Reading edits to a minibinder against a Holliday junction resolvase

The target is a Holliday junction resolvase from Clostridia, possibly just one domain of it.

Target sequence: MRKADGPRFEREFKAKMKKKYYTRRLPTLRTGYAGLSQPADFILVGDNFNYVEVKETARDRFSISTLQQYPEIVEFLEYKERVQSLIGCEMNYWLIVRFIDRCVCAISNEDILKLKAEKRTLRCNTPEAVVFETIEDLREGDLF

Starting binder sequence: MIELQKRIIKILIRWLSNYFKRPEKPDPELKRQFREVVKKVRANPNMTEEEKQEILDELLDLLLELQENVKKEMQ

Computed backbone of the complex, before any changes:
Amino acid sequence: MRKADGPRFEREFKAKMKKKYYTRRLPTLRTGYAGLSQPADFILVGDNFNYVEVKETARDRFSISTLQQYPEIVEFLEYKERVQSLIGCEMNYWLIVRFIDRCVCAISNEDILKLKAEKRTLRCNTPEAVVFETIEDLREGDLF
Amino acid sequence: MIELQKRIIKILIRWLSNYFKRPEKPDPELKRQFREVVKKVRANPNMTEEEKQEILDELLDLLLELQENVKKEMQ
Repeated sequence: MRKADGPRFEREFKAKMKKKYYTRRLPTLRTGYAGLSQPADFILVGDNFNYVEVKETARDRFSISTLQQYPEIVEFLEYKERVQSLIGCEMNYWLIVRFIDRCVCAISNEDILKLKAEKRTLRCNTPEAVVFETIEDLREGDLF
Repeated sequence: MIELQKRIIKILIRWLSNYFKRPEKPDPELKRQFREVVKKVRANPNMTEEEKQEILDELLDLLLELQENVKKEMQ
């Protein structure tokens, strides 16, 4: 079984998504005590503005509790409606997990909070998720 | 023509920057301009990829500033 490699997967993901979308990796920003002021460090712009967190695992499940920026996701969901009204563009947060040799799974916004609240893990069969075979399939989808 | 079009886009970005820093009187036309500028830049056949990247980076910086201002208002 191939070992997960987060930095390698992030580079692969960015390279593939740049073929269709504007992408940018944010520098680490420090504001007050948090050190990070946004829900994710990767931005992807298509029809919508998207904060994107990408993960890779050899396991068949992913725990929302491992997201270090979870408080920032909650905060984002509180302010996003205000920002959307000012800019006229939808804003989303996407968690994308590649389950090695299984699927690429995408889940967004309040569904992430739902999984956390219900103490459920993200899996390829999670009803709230959109599931693809490959990153290329996800890129060609209509999510962003 | 192309140079004039780029100048107009940059002027609009600067105006949006001032508006986003102080959104006290929202302009309905401005609410749509961010999305439309992004679309126009991405689809512009007369810009190099470097020029597109520069403009989109400026627009993103503007959005990040706006988000920080909104966060401050909500705290």

Every structure and outcome here reflects a computational prediction, not a laboratory measurement.

Does D57M help or hurt the starting binder? It is predicted to hurt badly. In the binder's third helix, D57 hydrogen-bonds to the target's Y22 and, through its backbone, to the target's R24. With methionine, no reliable complex emerges, probably because its greasy side chain cannot replace the carboxylate's polar bonding. The starting binder remains the template, the best design so far and the basis for the next edit.

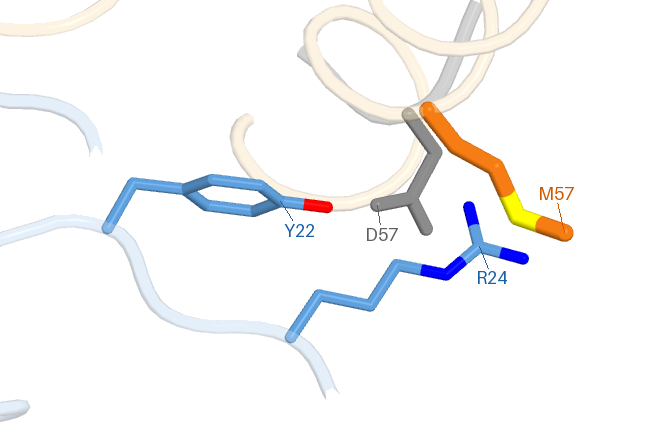
D57M beside the target's Y22 and R24, with the old side chain gray, the new one orange and target residues blue. These views use one predicted model apiece and draw its polar contacts as dashes; some don't hold up in repeat predictions, and the text doesn't count them.

How is binding affected by D61A? Hardly at all, in the prediction, so the template stays. D61, a turn beyond D57, forms a salt bridge with the target's R24, which alanine gives up. The binder's D57 then trades its backbone hydrogen bond to R24 for a salt bridge, which may compensate.

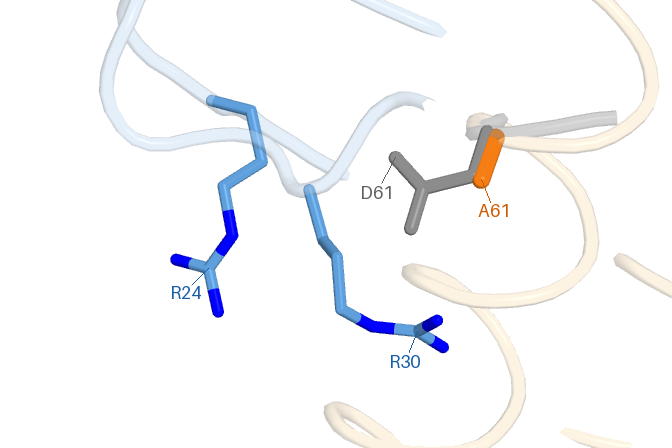
D61A with the target's R24 and R30.

What does L66N do to recognition of the target? Predicted recognition suffers greatly, and the edit is dropped. L66, in the third helix, rests against the target's L86, whereas the asparagine variant cannot be placed with confidence. A polar amide is probably a poor partner for this nonpolar surface.

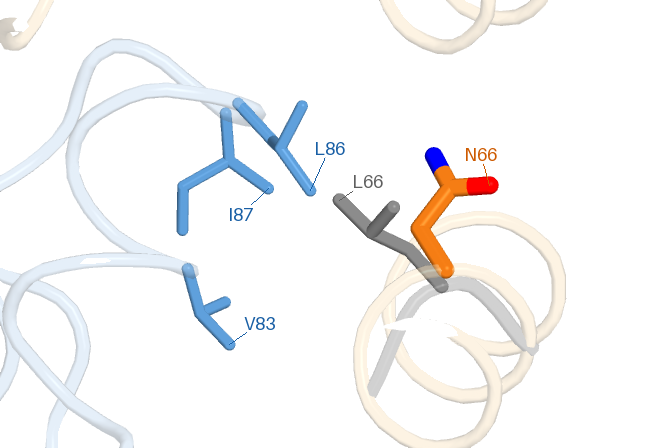
L66N near the target's V83, L86 and I87.

If the L64V variant were built, would it beat the template? Probably not; it is predicted to fall far short. L64, also in the third helix, only grazes the target's L26, I43 and Y51, yet valine leaves the binding arrangement uncertain. Such light contacts do not explain the loss. Valine's shorter reach and weaker preference for helices may contribute.

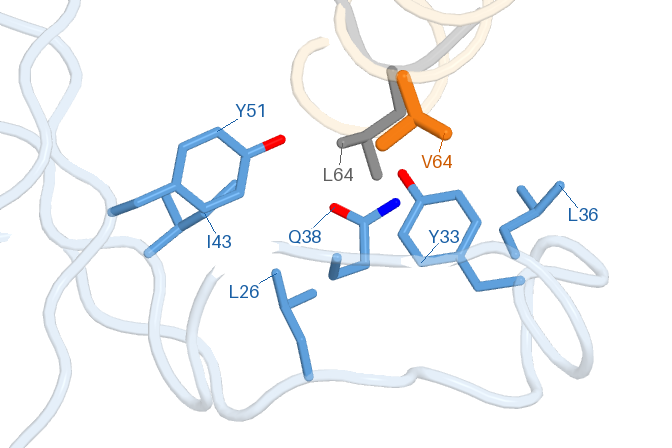
L64V among the target's L26, Y33, L36, Q38, I43 and Y51.

Is E68K expected to raise affinity, lower it or be neutral? Neutral, and it is not kept. E68, in the third helix, just brushes the target's S37, and lysine finds no lasting partner, although the binder's K71 gains a salt bridge with the target's E75. This position seems peripheral enough to tolerate a reversed charge.

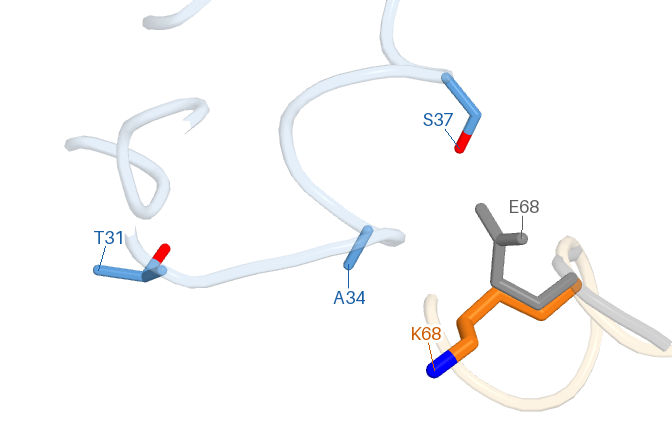
E68K near the target's T31, A34 and S37.

Does Q67F help or hurt? It hurts severely in the prediction, and glutamine stays. From the third helix, Q67 hydrogen-bonds to the target's Y51 while nestling among Y51, Y79, V83 and M91. The phenylalanine variant yields no dependable complex. Although the surroundings are largely nonpolar, a rigid ring may be too bulky, and it cannot make that hydrogen bond.

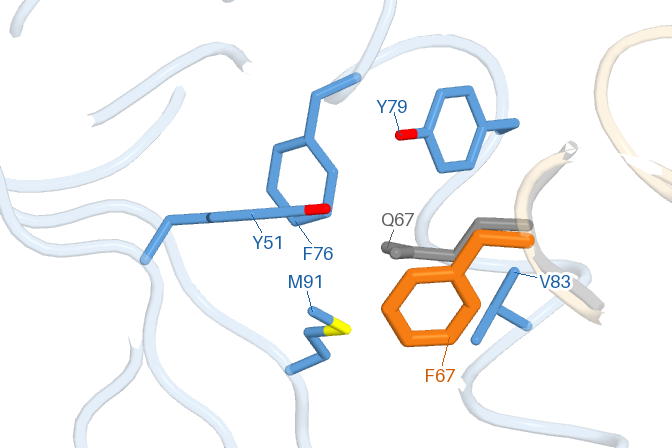
Q67F among the target's Y51, F76, Y79, V83 and M91.

How does M74R affect binding? Negatively, by a clear predicted margin, so the template is unchanged. Near the end of the third helix, M74 lies against the target's E78 and Y79. Arginine still touches Y79 and forms a salt bridge with E78. The ion pair apparently fails to make up for methionine's nonpolar fit.

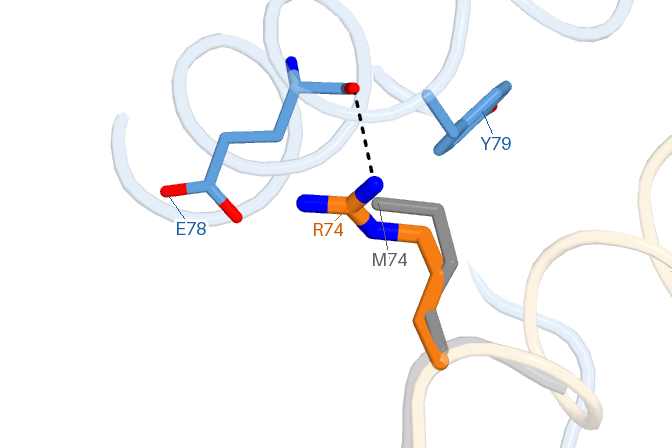
M74R beside the target's E78 and Y79.

What effect does M74K have on recognition? Predicted recognition suffers heavily, and methionine stays. Where M74 meets the target's E78 and Y79, lysine might seem able to pair with the glutamate, but no convincing complex forms. Together with the arginine result, this suggests the spot prefers an uncharged side chain.

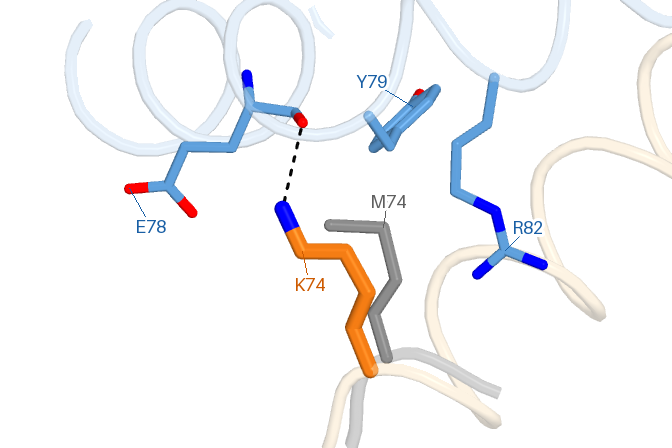
M74K with the target's E78, Y79 and R82.

Would the L30V variant outdo the template? Probably not; they are predicted to be about even, so leucine remains. L30, in the second helix, has no persistent contact, and valine only skims the target's L86. The binder's P26 and F34 gain contacts with the target's S85 and C89, respectively, while its L60 loses the target's F49. These changes may cancel out.

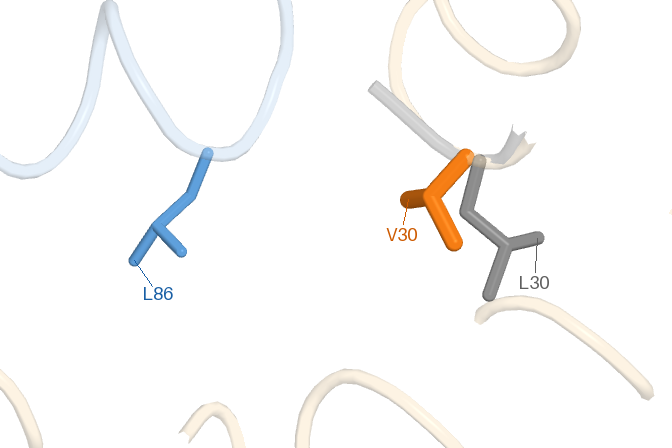
L30V near the target's L86.

Would you classify E73D as affinity-enhancing, affinity-reducing or neutral? Strongly enhancing, by prediction, and this variant becomes the template. E73, late in the third helix, forms a salt bridge with the target's R82. The shorter aspartate keeps no regular contact, and the binder settles into a different position.

In the binder's first helix, W15 now lies against the target's I87 and hydrogen-bonds to its backbone, while N18 bonds to the backbone of the target's L86. The binder's F20 and F34 leave I87, and its K31 leaves L86. The gain plausibly comes from this new seating, which the original salt bridge may have disfavored.

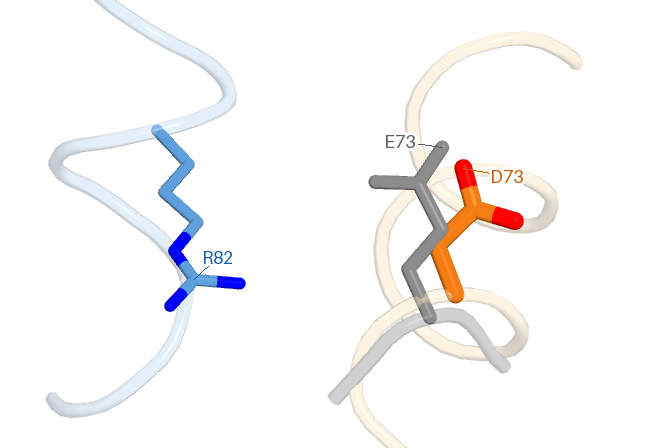
E73D beside the target's R82.

Does R42P help or hurt? It is predicted to hurt greatly and is discarded. In the new template, R42 of the second helix hydrogen-bonds to the backbone of the target's K18, K20 and Y21 and leans on K20, Y21 and Y22. Proline holds none of these, and the binder's E24, P26 and L30 also lose contacts around the target's S85 and G88, despite gains along the third helix. Proline cannot donate hydrogen bonds and may also distort its helix.

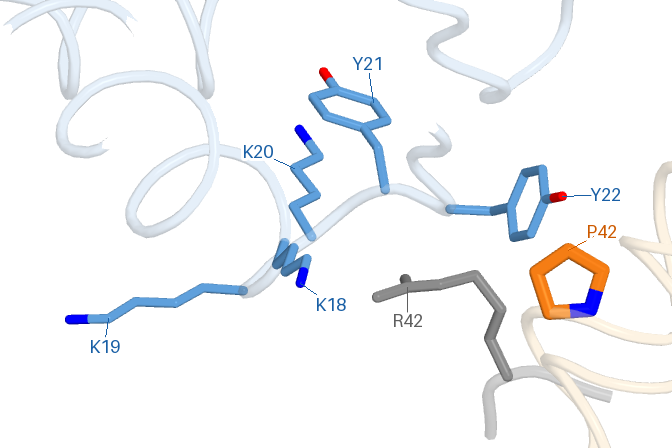
R42P beside the target's K18, K19, K20, Y21 and Y22.

How is binding affected by L63R? Very negatively, according to the prediction, so leucine is retained. L63, midway along the third helix, sits against the target's F49 and I87. With arginine, the binder finds no trustworthy placement, probably because burying a charge between these hydrophobic residues is costly.

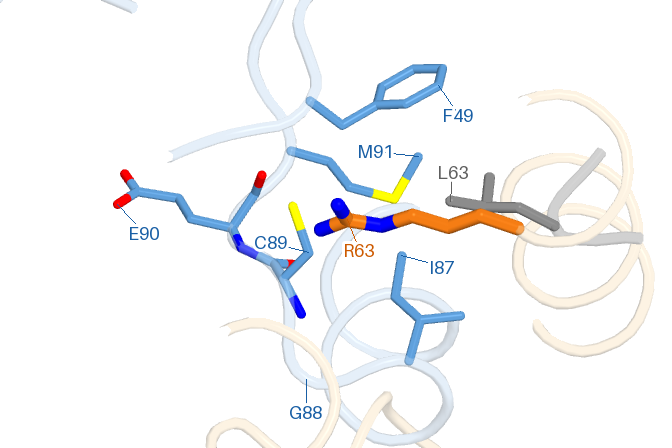
L63R laid onto the earlier design's pose, with the target's F49, I87, G88, C89, E90 and M91.

How does L60I change recognition of the target? Predicted recognition clearly improves, and the variant becomes the template, keeping E73D. In the third helix, L60 contacts the target's Y22 and F49; isoleucine keeps both and adds R24. The binder's D57 also settles against Y22, and its K71 swaps a hydrogen bond to the target's S37 backbone for a salt bridge with E75. Isoleucine's different branching may fit this patch better while keeping it nonpolar.

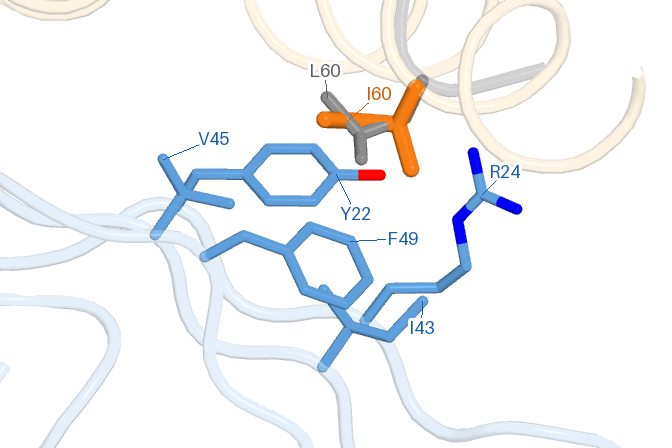
L60I among the target's Y22, R24, I43, V45 and F49.

Assuming the W15F variant were built, would it beat the template? Probably not; its predicted binding is much weaker, so it is set aside. W15, in the first helix, touches the target's I87 and hydrogen-bonds to its backbone. Phenylalanine lacks the ring NH needed for that bond and loses contact, and the binder's N18 lets go of the target's L86. New contacts from the binder's Y19, F20 and Q67 apparently cannot compensate.

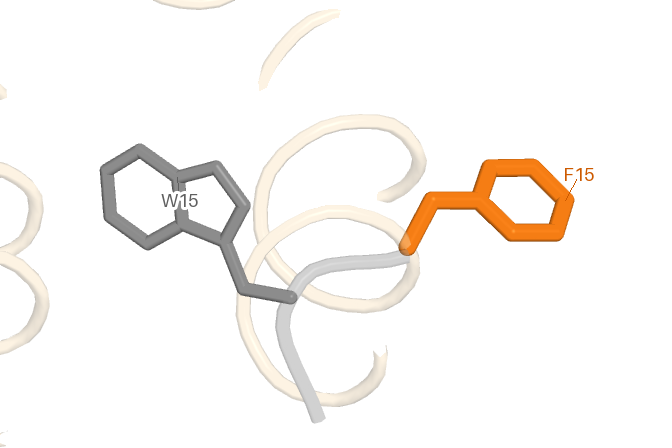
W15F, with the old binder laid onto the new pose and no target residue close enough to be drawn.

Is M74V expected to be affinity-enhancing, affinity-reducing or neutral? Sharply reducing, and the template stands. M74 now lies along the target's Y79 and R82, but valine scarcely reaches Y79. The binder repositions, losing the W15 and N18 bonds to the target's backbone as its F20 returns to the target's I87. Taken with arginine and lysine, this suggests position 74 needs length as well as nonpolar character.

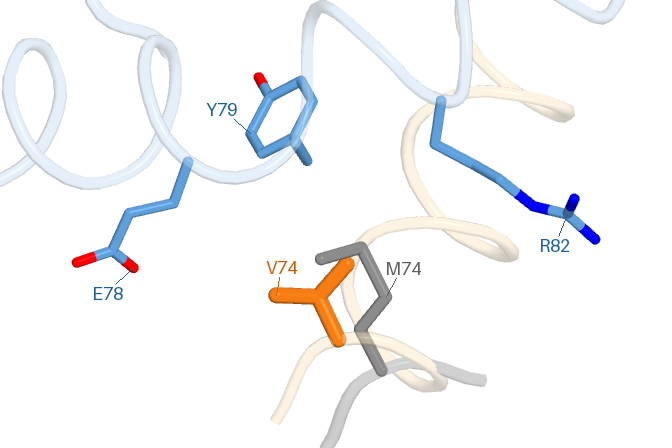
M74V with the target's E78, Y79 and R82.

Does K71R help or hurt? Neither, in the prediction, so lysine stays. K71, in the third helix, forms a salt bridge with the target's E75 and touches Y79. Arginine does both and lies closer along E75. Elsewhere, the binder's Y19 and Q75 gain contacts, while its K31 loses a salt bridge with the target's E90. Either long, positive side chain seems to serve.

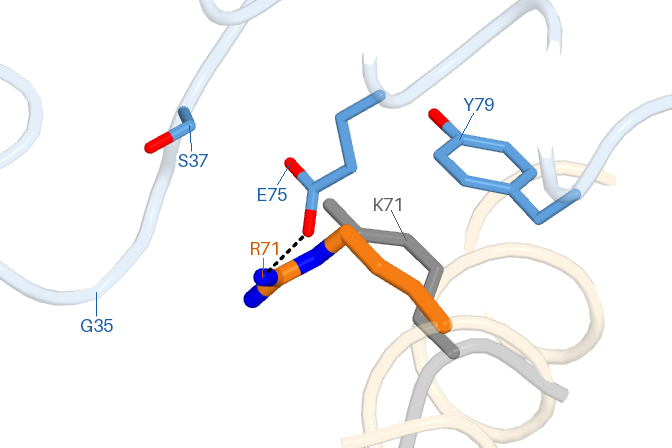
K71R near the target's G35, S37, E75 and Y79.

The best design overall carries E73D and L60I. It is predicted to bind far better than the starting binder, with a confidently modelled interface.

Final binder sequence: MIELQKRIIKILIRWLSNYFKRPEKPDPELKRQFREVVKKVRANPNMTEEEKQEILDELIDLLLELQENVKKDMQ

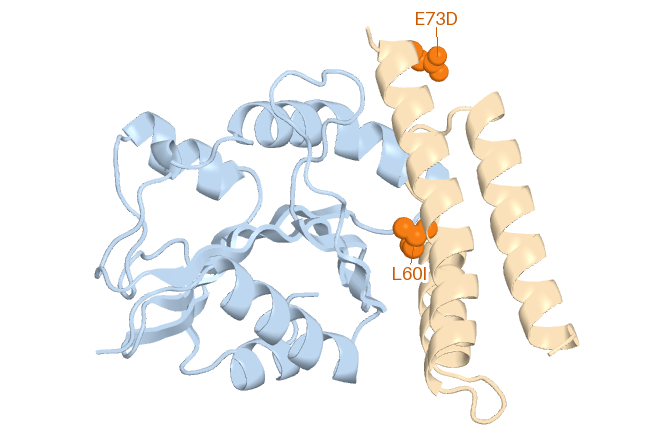
The whole final complex, with the target pale blue, the binder pale orange and side chains that differ from the start as orange spheres.

For this target, the predictions favor a third helix with well-fitted nonpolar side chains: I60 against the target's Y22, R24 and F49, L63 against F49 and I87, L64 against I43 and F49, and a long, uncharged M74 along Y79 and R82. Leucine is also preferred to asparagine at binder position 66.

They favor precise polar partners around that core: the binder's D57 for the target's Y22 and R24, Q67 for Y51, and lysine or arginine at 71 for E75. The target's backbone offers further holds, near K18 and K20 for the binder's R42, and at L86 and I87 for its N18 and W15. Aspartate is preferred to glutamate at 73, apparently because it permits that first-helix grip. Binder positions 30, 61 and 68 tolerate the edits tried on the starting design.

The predictions argue against charged or polar replacements for the nonpolar contacts, valine at 64 or 74, and removing hydrogen-bonding groups at 15, 42, 57 or 67. A salt bridge alone is a poor guide here: gaining one at 74 accompanies weaker predicted binding, while losing one at 73 accompanies the largest predicted gain.